A methionine on one of the target's helices offers its flexible, greasy side chain and its backbone to the binder, and two binder helices meet around it. The target is a peptidoglycan recognition protein family domain-containing protein from an Acidobacteriota bacterium, and the binder is a 64-residue minibinder. All structures and binding outcomes described here come from computation, and none has been measured.

Target sequence: MFKPEIIILHHSLTDDSKTVSWNAIRQYHTNTNGWSGIGYHFGIELVGDHYEILTGRMMNEQGAHTHDHNHNTLGICFIGNYDDSDVPPEMWQLGVKFVASLCQMLNIDNRYVLGHRDFTTIKSCPGEKFSVIGFRTDVQVLMH

Starting binder sequence: NELYEELKRRVKRFPRFRRVFENYLSYALSYAEKGDEEEFEELLKRLKRVVDLLERNGWGEEDR

A model of the two together, with the target as the first chain:
């Protein structure tokens, strides 16, 4: 049975430096990759005038978001290009509250809130301007 | 389960988290379905703690 023990943060930048929406990612993963659904468990995207938390795979299902590291990890995608832009404060704050809630519910220590780039040397995901250390610190503060 | 039914109602108060919490409740139910009642109850207690904190901190999603 799949049991999430680690949270991996992503952004939605493609290899050709384009930002894609949650729906575009789902279509690519199902139509091009042939997967049963979007590879991420959750996303955060601006919908109209506010940020929403979007759901993909269920927490009891393995994801497809981090090569060789999908067997015990939840994938969360922050929609946007955070190599080029700062993470908007509202998105950051919602993300921190959301991830802190997940850690408390799933008994995940905040030190296991990691970025995609922590598992590879060739990617900047979740973005050069997305401070994984800063995010993890803010999650820790909210958990305590 | 009384706590499970309580939480199903309470999570509706947090629209942006509602689907996440319902996803989590399904995750917790999977333990009960395989006979692990202790883990099921523990997972429910963790969600209750989170929901209590959100309500206390004014995260009741007045809305939008």
């Amino acid at each position: 049975m799949f049991k999430p023990e680690i949270i991996i943060l992503h952004h939605s930048l493609t290899d050709d430096s384009k930002t894609v929406s949650w729906n575009a990612i789902r279509q690519y993963h199902t139509n091009t990759n042939g997967w049963s659904g979007i590879g991420y468990h959750f996303g955060i995207e601006l919908v109209g005038d506010h940020y929403e938390i979007l759901t993909g795979r269920m927490m009891n299902e393995q994801g497809a978001h981090t090569h060789d590291h999908n067997h015990n990890t939840l994938g969360i995608c922050f929609i946007g290009n955070y190599d080029d832009s700062d993470v908007p404060p509202e998105m950051w704050q919602l993300g921190v509250k959301f991830v802190a809630s997940l850690c408390q519910m799933l008994n995940i220590d905040n030190r296991y809130v990691l970025g995609h780039r922590d598992f590879t040397t060739i990617k900047s995901c979740p973005g050069e301007k997305f401070s994984v250390i800063g995010f993890r610190t803010d999650v820790q503060v909210l958990m305590h | 389960n009384e706590l499970y039914e309580e939480l199903k109602r309470r999570v509706k108060r947090f629209p942006r988290f509602r689907r996440v919490f319902e996803n989590y409740l399904s995750y917790a139910l999977s333990y009960a379905e395989k006979g692990d009642e202790e883990e099921f109850e523990e997972l429910l207690k963790r969600l209750k703690r989170v929901v209590d904190l959100l309500e206390r901190n004014g995260w009741g999603e007045e809305d939008r």

That methionine is target M105, which in the starting model touches F21 and Y24 on binder helix 2 and R46 and V50 on helix 3. Helix 2 runs across the site, from F17 beside target I53 and F98 to Y31 and K34 beside target M1. Each round applies one or two swaps to the binder and compares the variant with the best design so far.

## Round 1: F17W and Y27S

Together, F17W and Y27S on helix 2 are computed to be strongly unfavorable. Binder F17 originally lies against target I53, L94, K97 and F98, while Y27 covers target P4, M59, N60 and L106. The variant cannot be placed reliably on the target. Tryptophan may crowd the first patch and serine leave the second uncovered, but their effects cannot be separated.

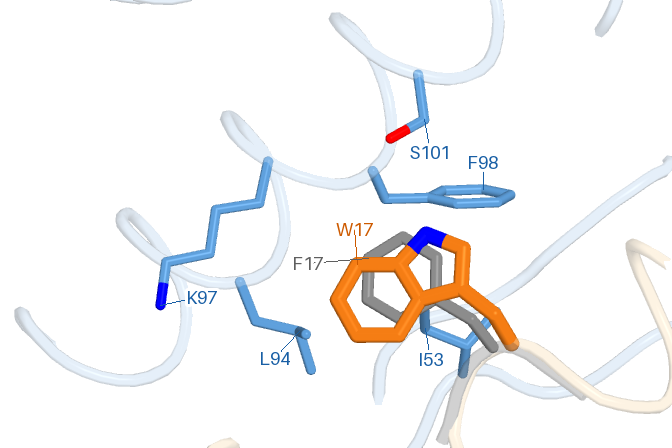
F17W is shown with target I53, L94, K97, F98 and S101, the old side chain in gray, the new in orange and target residues in blue. The close-ups each come from a single predicted structure, whose polar contacts are dashed; only those that persist from model to model count as bonds in the text.

## Round 2: F17Y and L53F

With F17Y and L53F, the modelled interface deteriorates. Binder Y17 keeps target I53, L94 and F98 but loses K97, and on helix 3, F53 gives up leucine's marginal contact with target Q104. A hydroxyl may be unwelcome in the largely nonpolar patch around position 17, although either swap could be responsible.

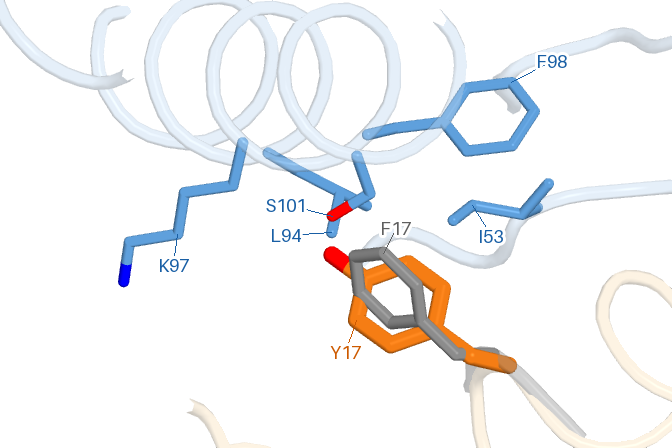
F17Y is shown among target I53, L94, K97, F98 and S101.

## Round 3: F21V and Y24W

Combining F21V with Y24W is expected to reduce affinity sharply. The shorter V21 no longer reaches target M105. Binder Y24 rests on target M59, M105 and L106 and hydrogen-bonds to the M105 backbone; W24 loses that bond and L106 while gaining target F98, S101 and L102. A wider spread of contacts evidently need not mean a better fit.

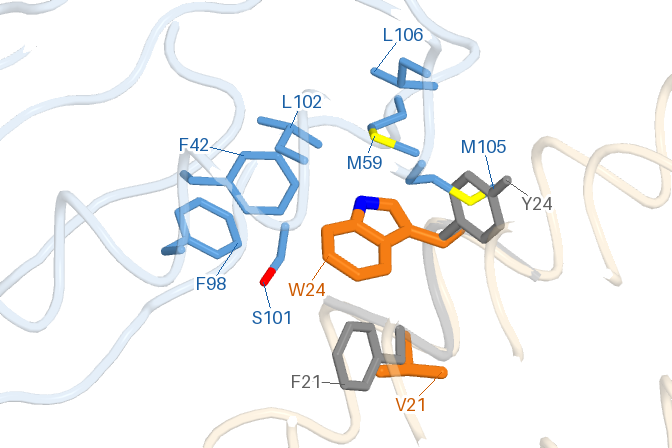
Y24W and F21V appear with target F42, M59, F98, S101, L102, M105 and L106.

## Round 4: S30F

The single swap S30F on helix 2 is computed to be unfavorable. Serine only grazes target M1 and N60, whereas phenylalanine settles against M1. The contacts do not explain why this added packing fares worse.

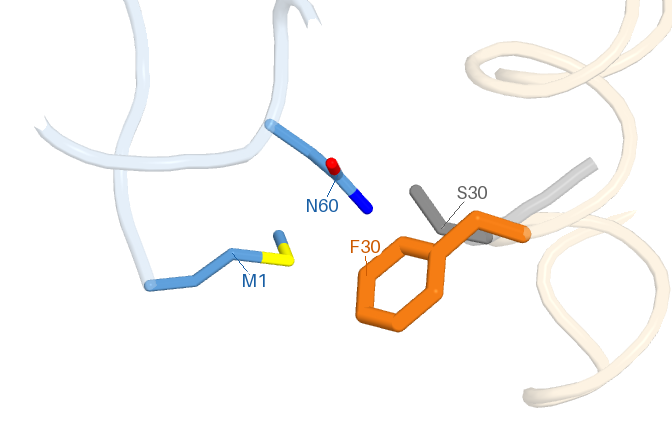
S30F is drawn beside target M1 and N60.

## Round 5: V20N and L47V

When V20N and L47V are introduced, the modelled interface deteriorates severely. Binder V20 normally sits against the rings of target F42 and F98, while L47 on helix 3 just brushes target M105. No dependable binding arrangement emerges for the variant. The cost of burying a polar amide against aromatic rings is a plausible cause, though V20N is not tested alone.

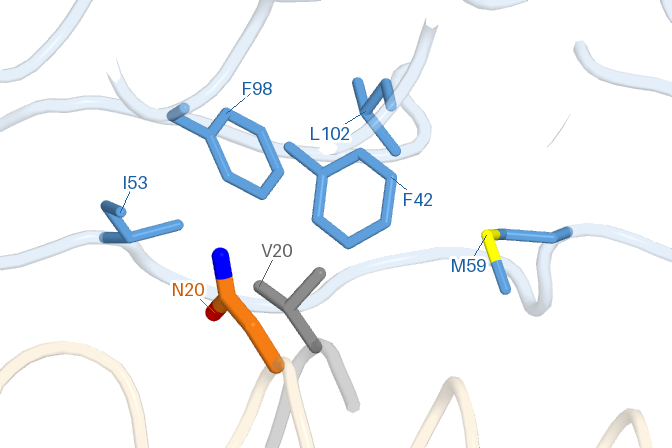
V20N is shown with target F42, I53, M59, F98 and L102.

## Round 6: Y24N and R46N

The pair Y24N and R46N is expected to reduce affinity greatly. Both original binder residues lie against target M105 and hydrogen-bond to its backbone, and R46 also touches target N107. Asparagine is probably too short and polar to replace this packing, but the variant's position is too uncertain to assign new contacts.

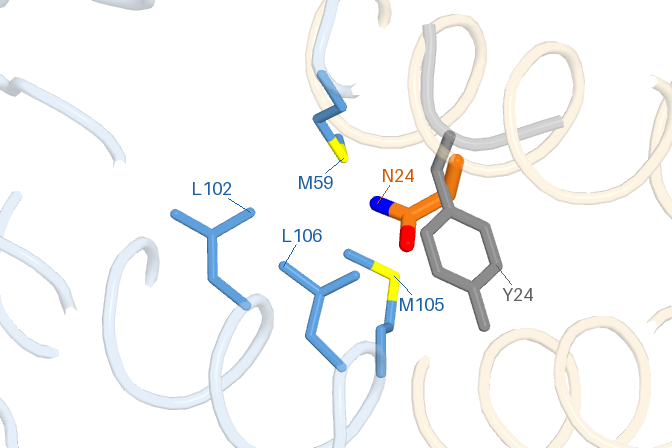
Y24N, laid onto the earlier design's pose, appears with target M59, L102, M105 and L106.

## Round 7: Y24W

On its own, Y24W is computed to be highly unfavorable. Tyrosine's fit among target M59, M105 and L106 gives way to a complex with no reliable geometry. This swap therefore does not need F21V to do harm, which suggests that the fused rings of tryptophan are too bulky for this space.

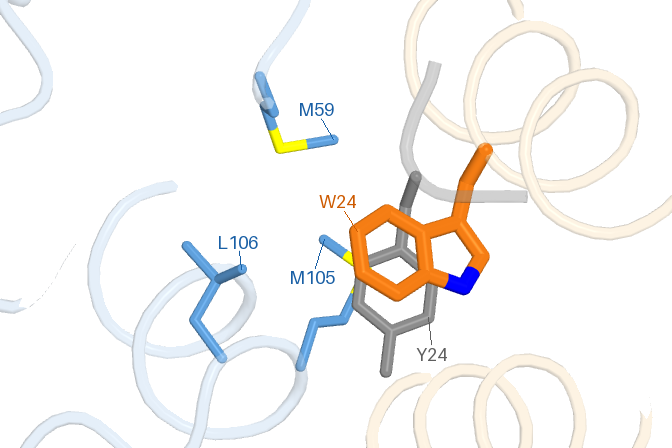
Y24W is drawn with target M59, M105 and L106.

## Round 8: N23Q and Y24I

Under N23Q and Y24I, the modelled interface deteriorates markedly. Binder Q23 preserves asparagine's contacts with target M58 and M59, including the hydrogen bond to the M59 backbone, and adds target F42. Binder I24 keeps target M59 and M105 but loses L106 and the bond to M105. Suspicion falls on isoleucine, which lacks the reach and flat face of a ring, but Q23 may contribute.

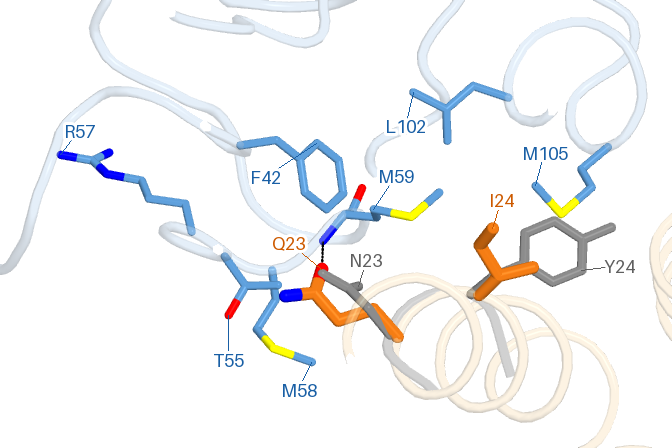
N23Q and Y24I appear with target F42, T55, R57, M58, M59, L102 and M105.

## Round 9: F17P and Y24R

F17P with Y24R is expected to reduce affinity substantially. The swaps remove the binder rings facing target F98 and M105, respectively, and no trustworthy docked structure results. Proline offers less surface and constrains the backbone, while arginine brings a charge to nonpolar neighbours, so either could be at fault.

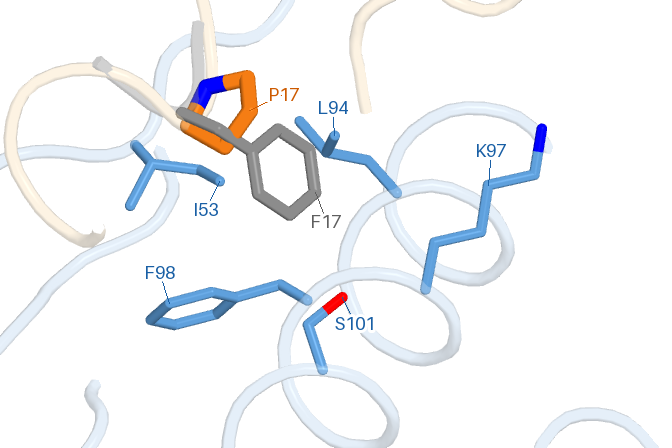
F17P, laid onto the earlier design's pose, is shown with target I53, L94, K97, F98 and S101.

## Round 10: S26F and W59Y

With S26F and W59Y, the modelled interface improves. On helix 2, S26 scarcely meets target M58, whereas F26 lies against both M58 and N60. On helix 4, binder Y59 retains tryptophan's contact with target K97. Fuller coverage of the target loop is the visible gain, although neither swap is isolated. Both are carried forward in the best design so far.

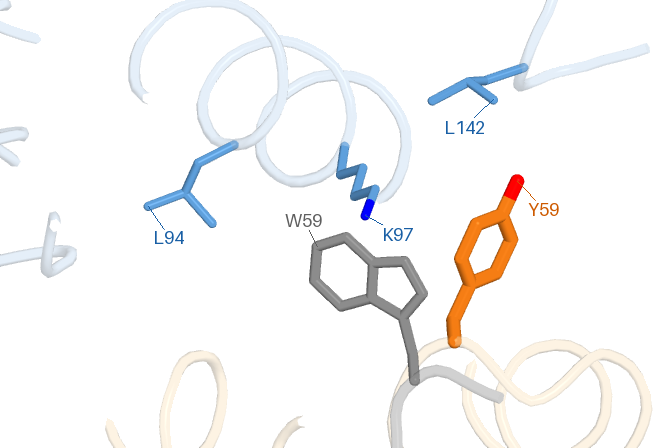
W59Y is shown near target L94, K97 and L142.

## Round 11: V50M and Y59W

V50M, together with the reversal Y59W, is computed to be unfavorable. Binder M50 touches target S101, Q104 and M105, just as valine does in this background, and W59 adds target L142 to its contact with K97. Nothing in these contacts accounts for the decline, and both swaps are dropped.

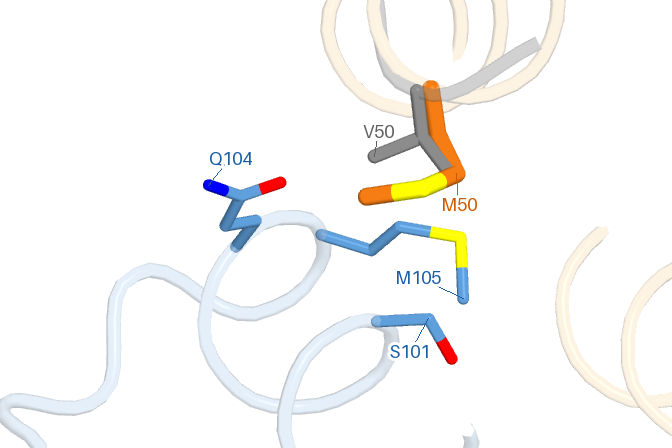
V50M is drawn with target S101, Q104 and M105.

## Round 12: Y27L and V50H

Y27L and V50H are expected to leave affinity about the same. Binder L27 holds target M59 and N60 but lets go of P4 and L106. Binder H50 stays against target M105 and forms hydrogen bonds to S101 and Q104, while binder F17 exchanges target L94 for S101. New polar bonds may offset lost packing, or both swaps may be nearly neutral. Neither is kept.

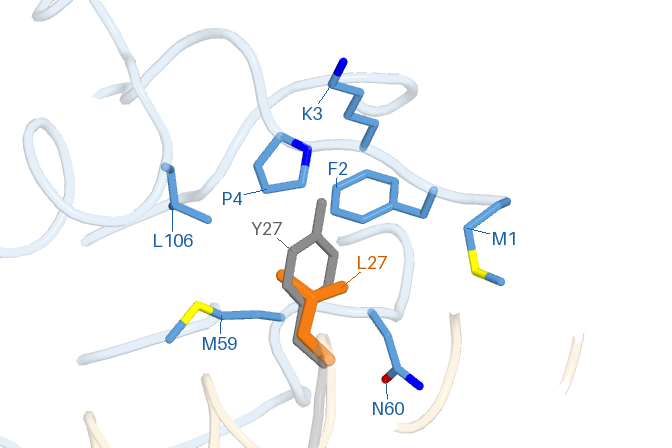
Y27L appears with target M1, F2, K3, P4, M59, N60 and L106.

## Round 13: L53K

L53K, on helix 3, is expected to enhance affinity. Leucine makes only glancing contact with target Q104, whereas lysine hydrogen-bonds to the backbone of target L142. That residue lies near the end of a helix, where carbonyls often lack partners, so a long side chain tipped with an amine plausibly suits it. Binder K53 joins the best design so far.

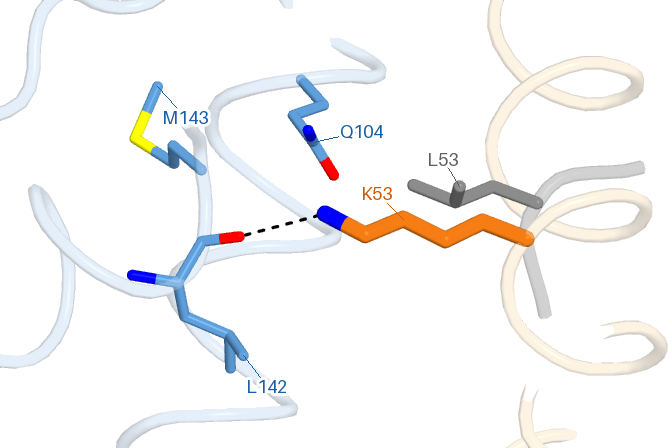
L53K is shown with target Q104, L142 and M143.

## Round 14: F17Y and V50H

Pairing F17Y with V50H is computed to be unfavorable. Binder H50 again bonds to target S101 and Q104, but Y17 loses target L94 and K97. Elsewhere, binder K53 loses its bond to target L142, and binder Y59 parts from target K97. Both variants containing Y17 thus fare worse, which points to the hydroxyl without proving it responsible. The swaps are set aside.

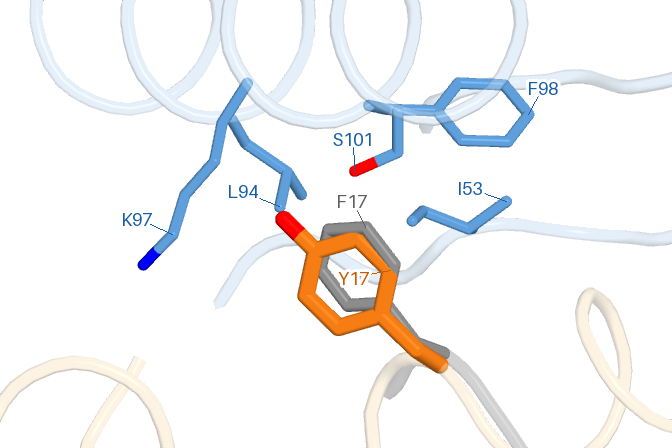
F17Y is drawn beside target I53, L94, K97, F98 and S101.

## Round 15: Y24F and Y31Q

After Y24F and Y31Q, the modelled interface is about as good as before. Binder F24 keeps target M59, M105 and L106 without the backbone hydrogen bond, and Q31 loses tyrosine's contact with target M1. The likely lesson is that the six-membered ring matters more at position 24 than its hydroxyl. The best design so far retains both tyrosines.

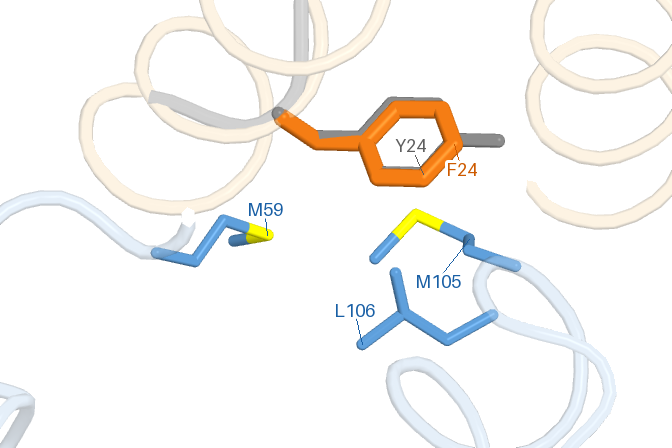
Y24F is shown with target M59, M105 and L106.

## Round 16: P15R and L54F

P15R and L54F together are computed to be favorable. Neither original residue has a lasting contact with the target. From the loop before helix 2, binder R15 now hydrogen-bonds to target H50 and forms a salt bridge with target E52, both on a strand. On helix 3, F54 leans on target K97, whose long aliphatic stem can support a ring. Charge pairing, packing or both may explain the gain, and both swaps are kept.

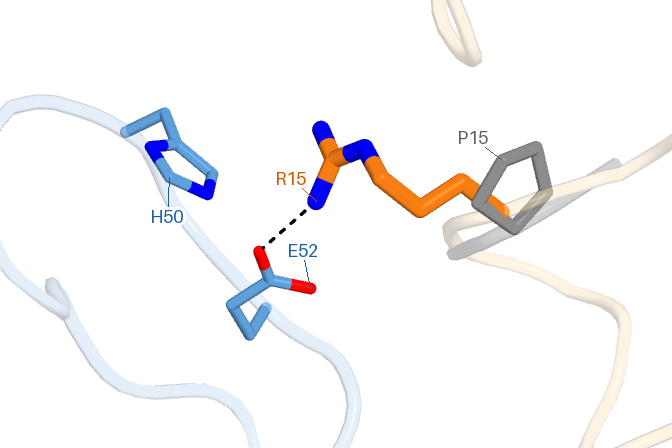
P15R appears with target H50 and E52.

## The best design overall

The round 16 variant ranks highest, carrying P15R, S26F, L53K, L54F and W59Y. Its interface is predicted with confidence and is computed to be far more favorable than that of the starting design.

Final binder sequence: NELYEELKRRVKRFRRFRRVFENYLFYALSYAEKGDEEEFEELLKRLKRVVDKFERNGYGEEDR

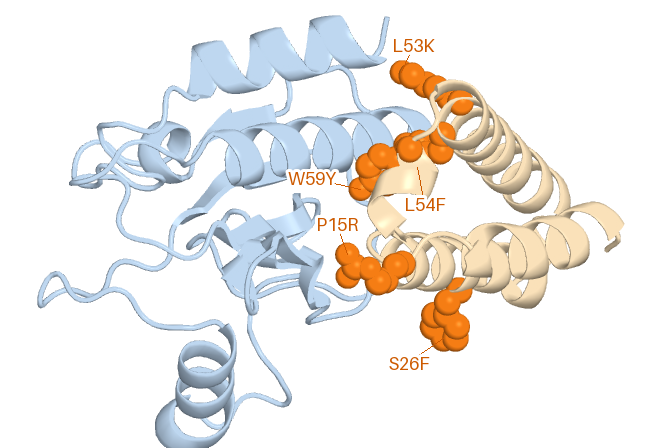
The whole final complex shows the target in pale blue and the binder in pale orange, with side chains that differ from the start as orange spheres.

## What the target wants from a binder

The predictions favor a largely nonpolar face on binder helix 2: phenylalanine at 17 against target I53, L94, K97 and F98, valine at 20 against target F42 and F98, and tyrosine or phenylalanine at 24 among target M59, M105 and L106. Binder F21, R46 and V50 complete the packing around target M105, while N23 bonds to the target M59 backbone and Y27 covers the adjoining loops.

Around this core, the models prefer side chains that reach further partners. Lysine at binder position 53, bonding to the target L142 backbone, is the only gain isolated by a single swap. Binder F26 with Y59, and R15 with F54, are supported as pairs, placing rings against target M58 and K97 and a positive charge beside target E52.

The predictions argue against tryptophan at binder position 24 and phenylalanine at 30. On the weaker evidence of paired swaps, they also disfavor nonaromatic residues at 24, asparagine at 20, and tyrosine, tryptophan or proline at 17. Overall, they favor preserving the size and shape of the core side chains while adding complementary contacts at the rim.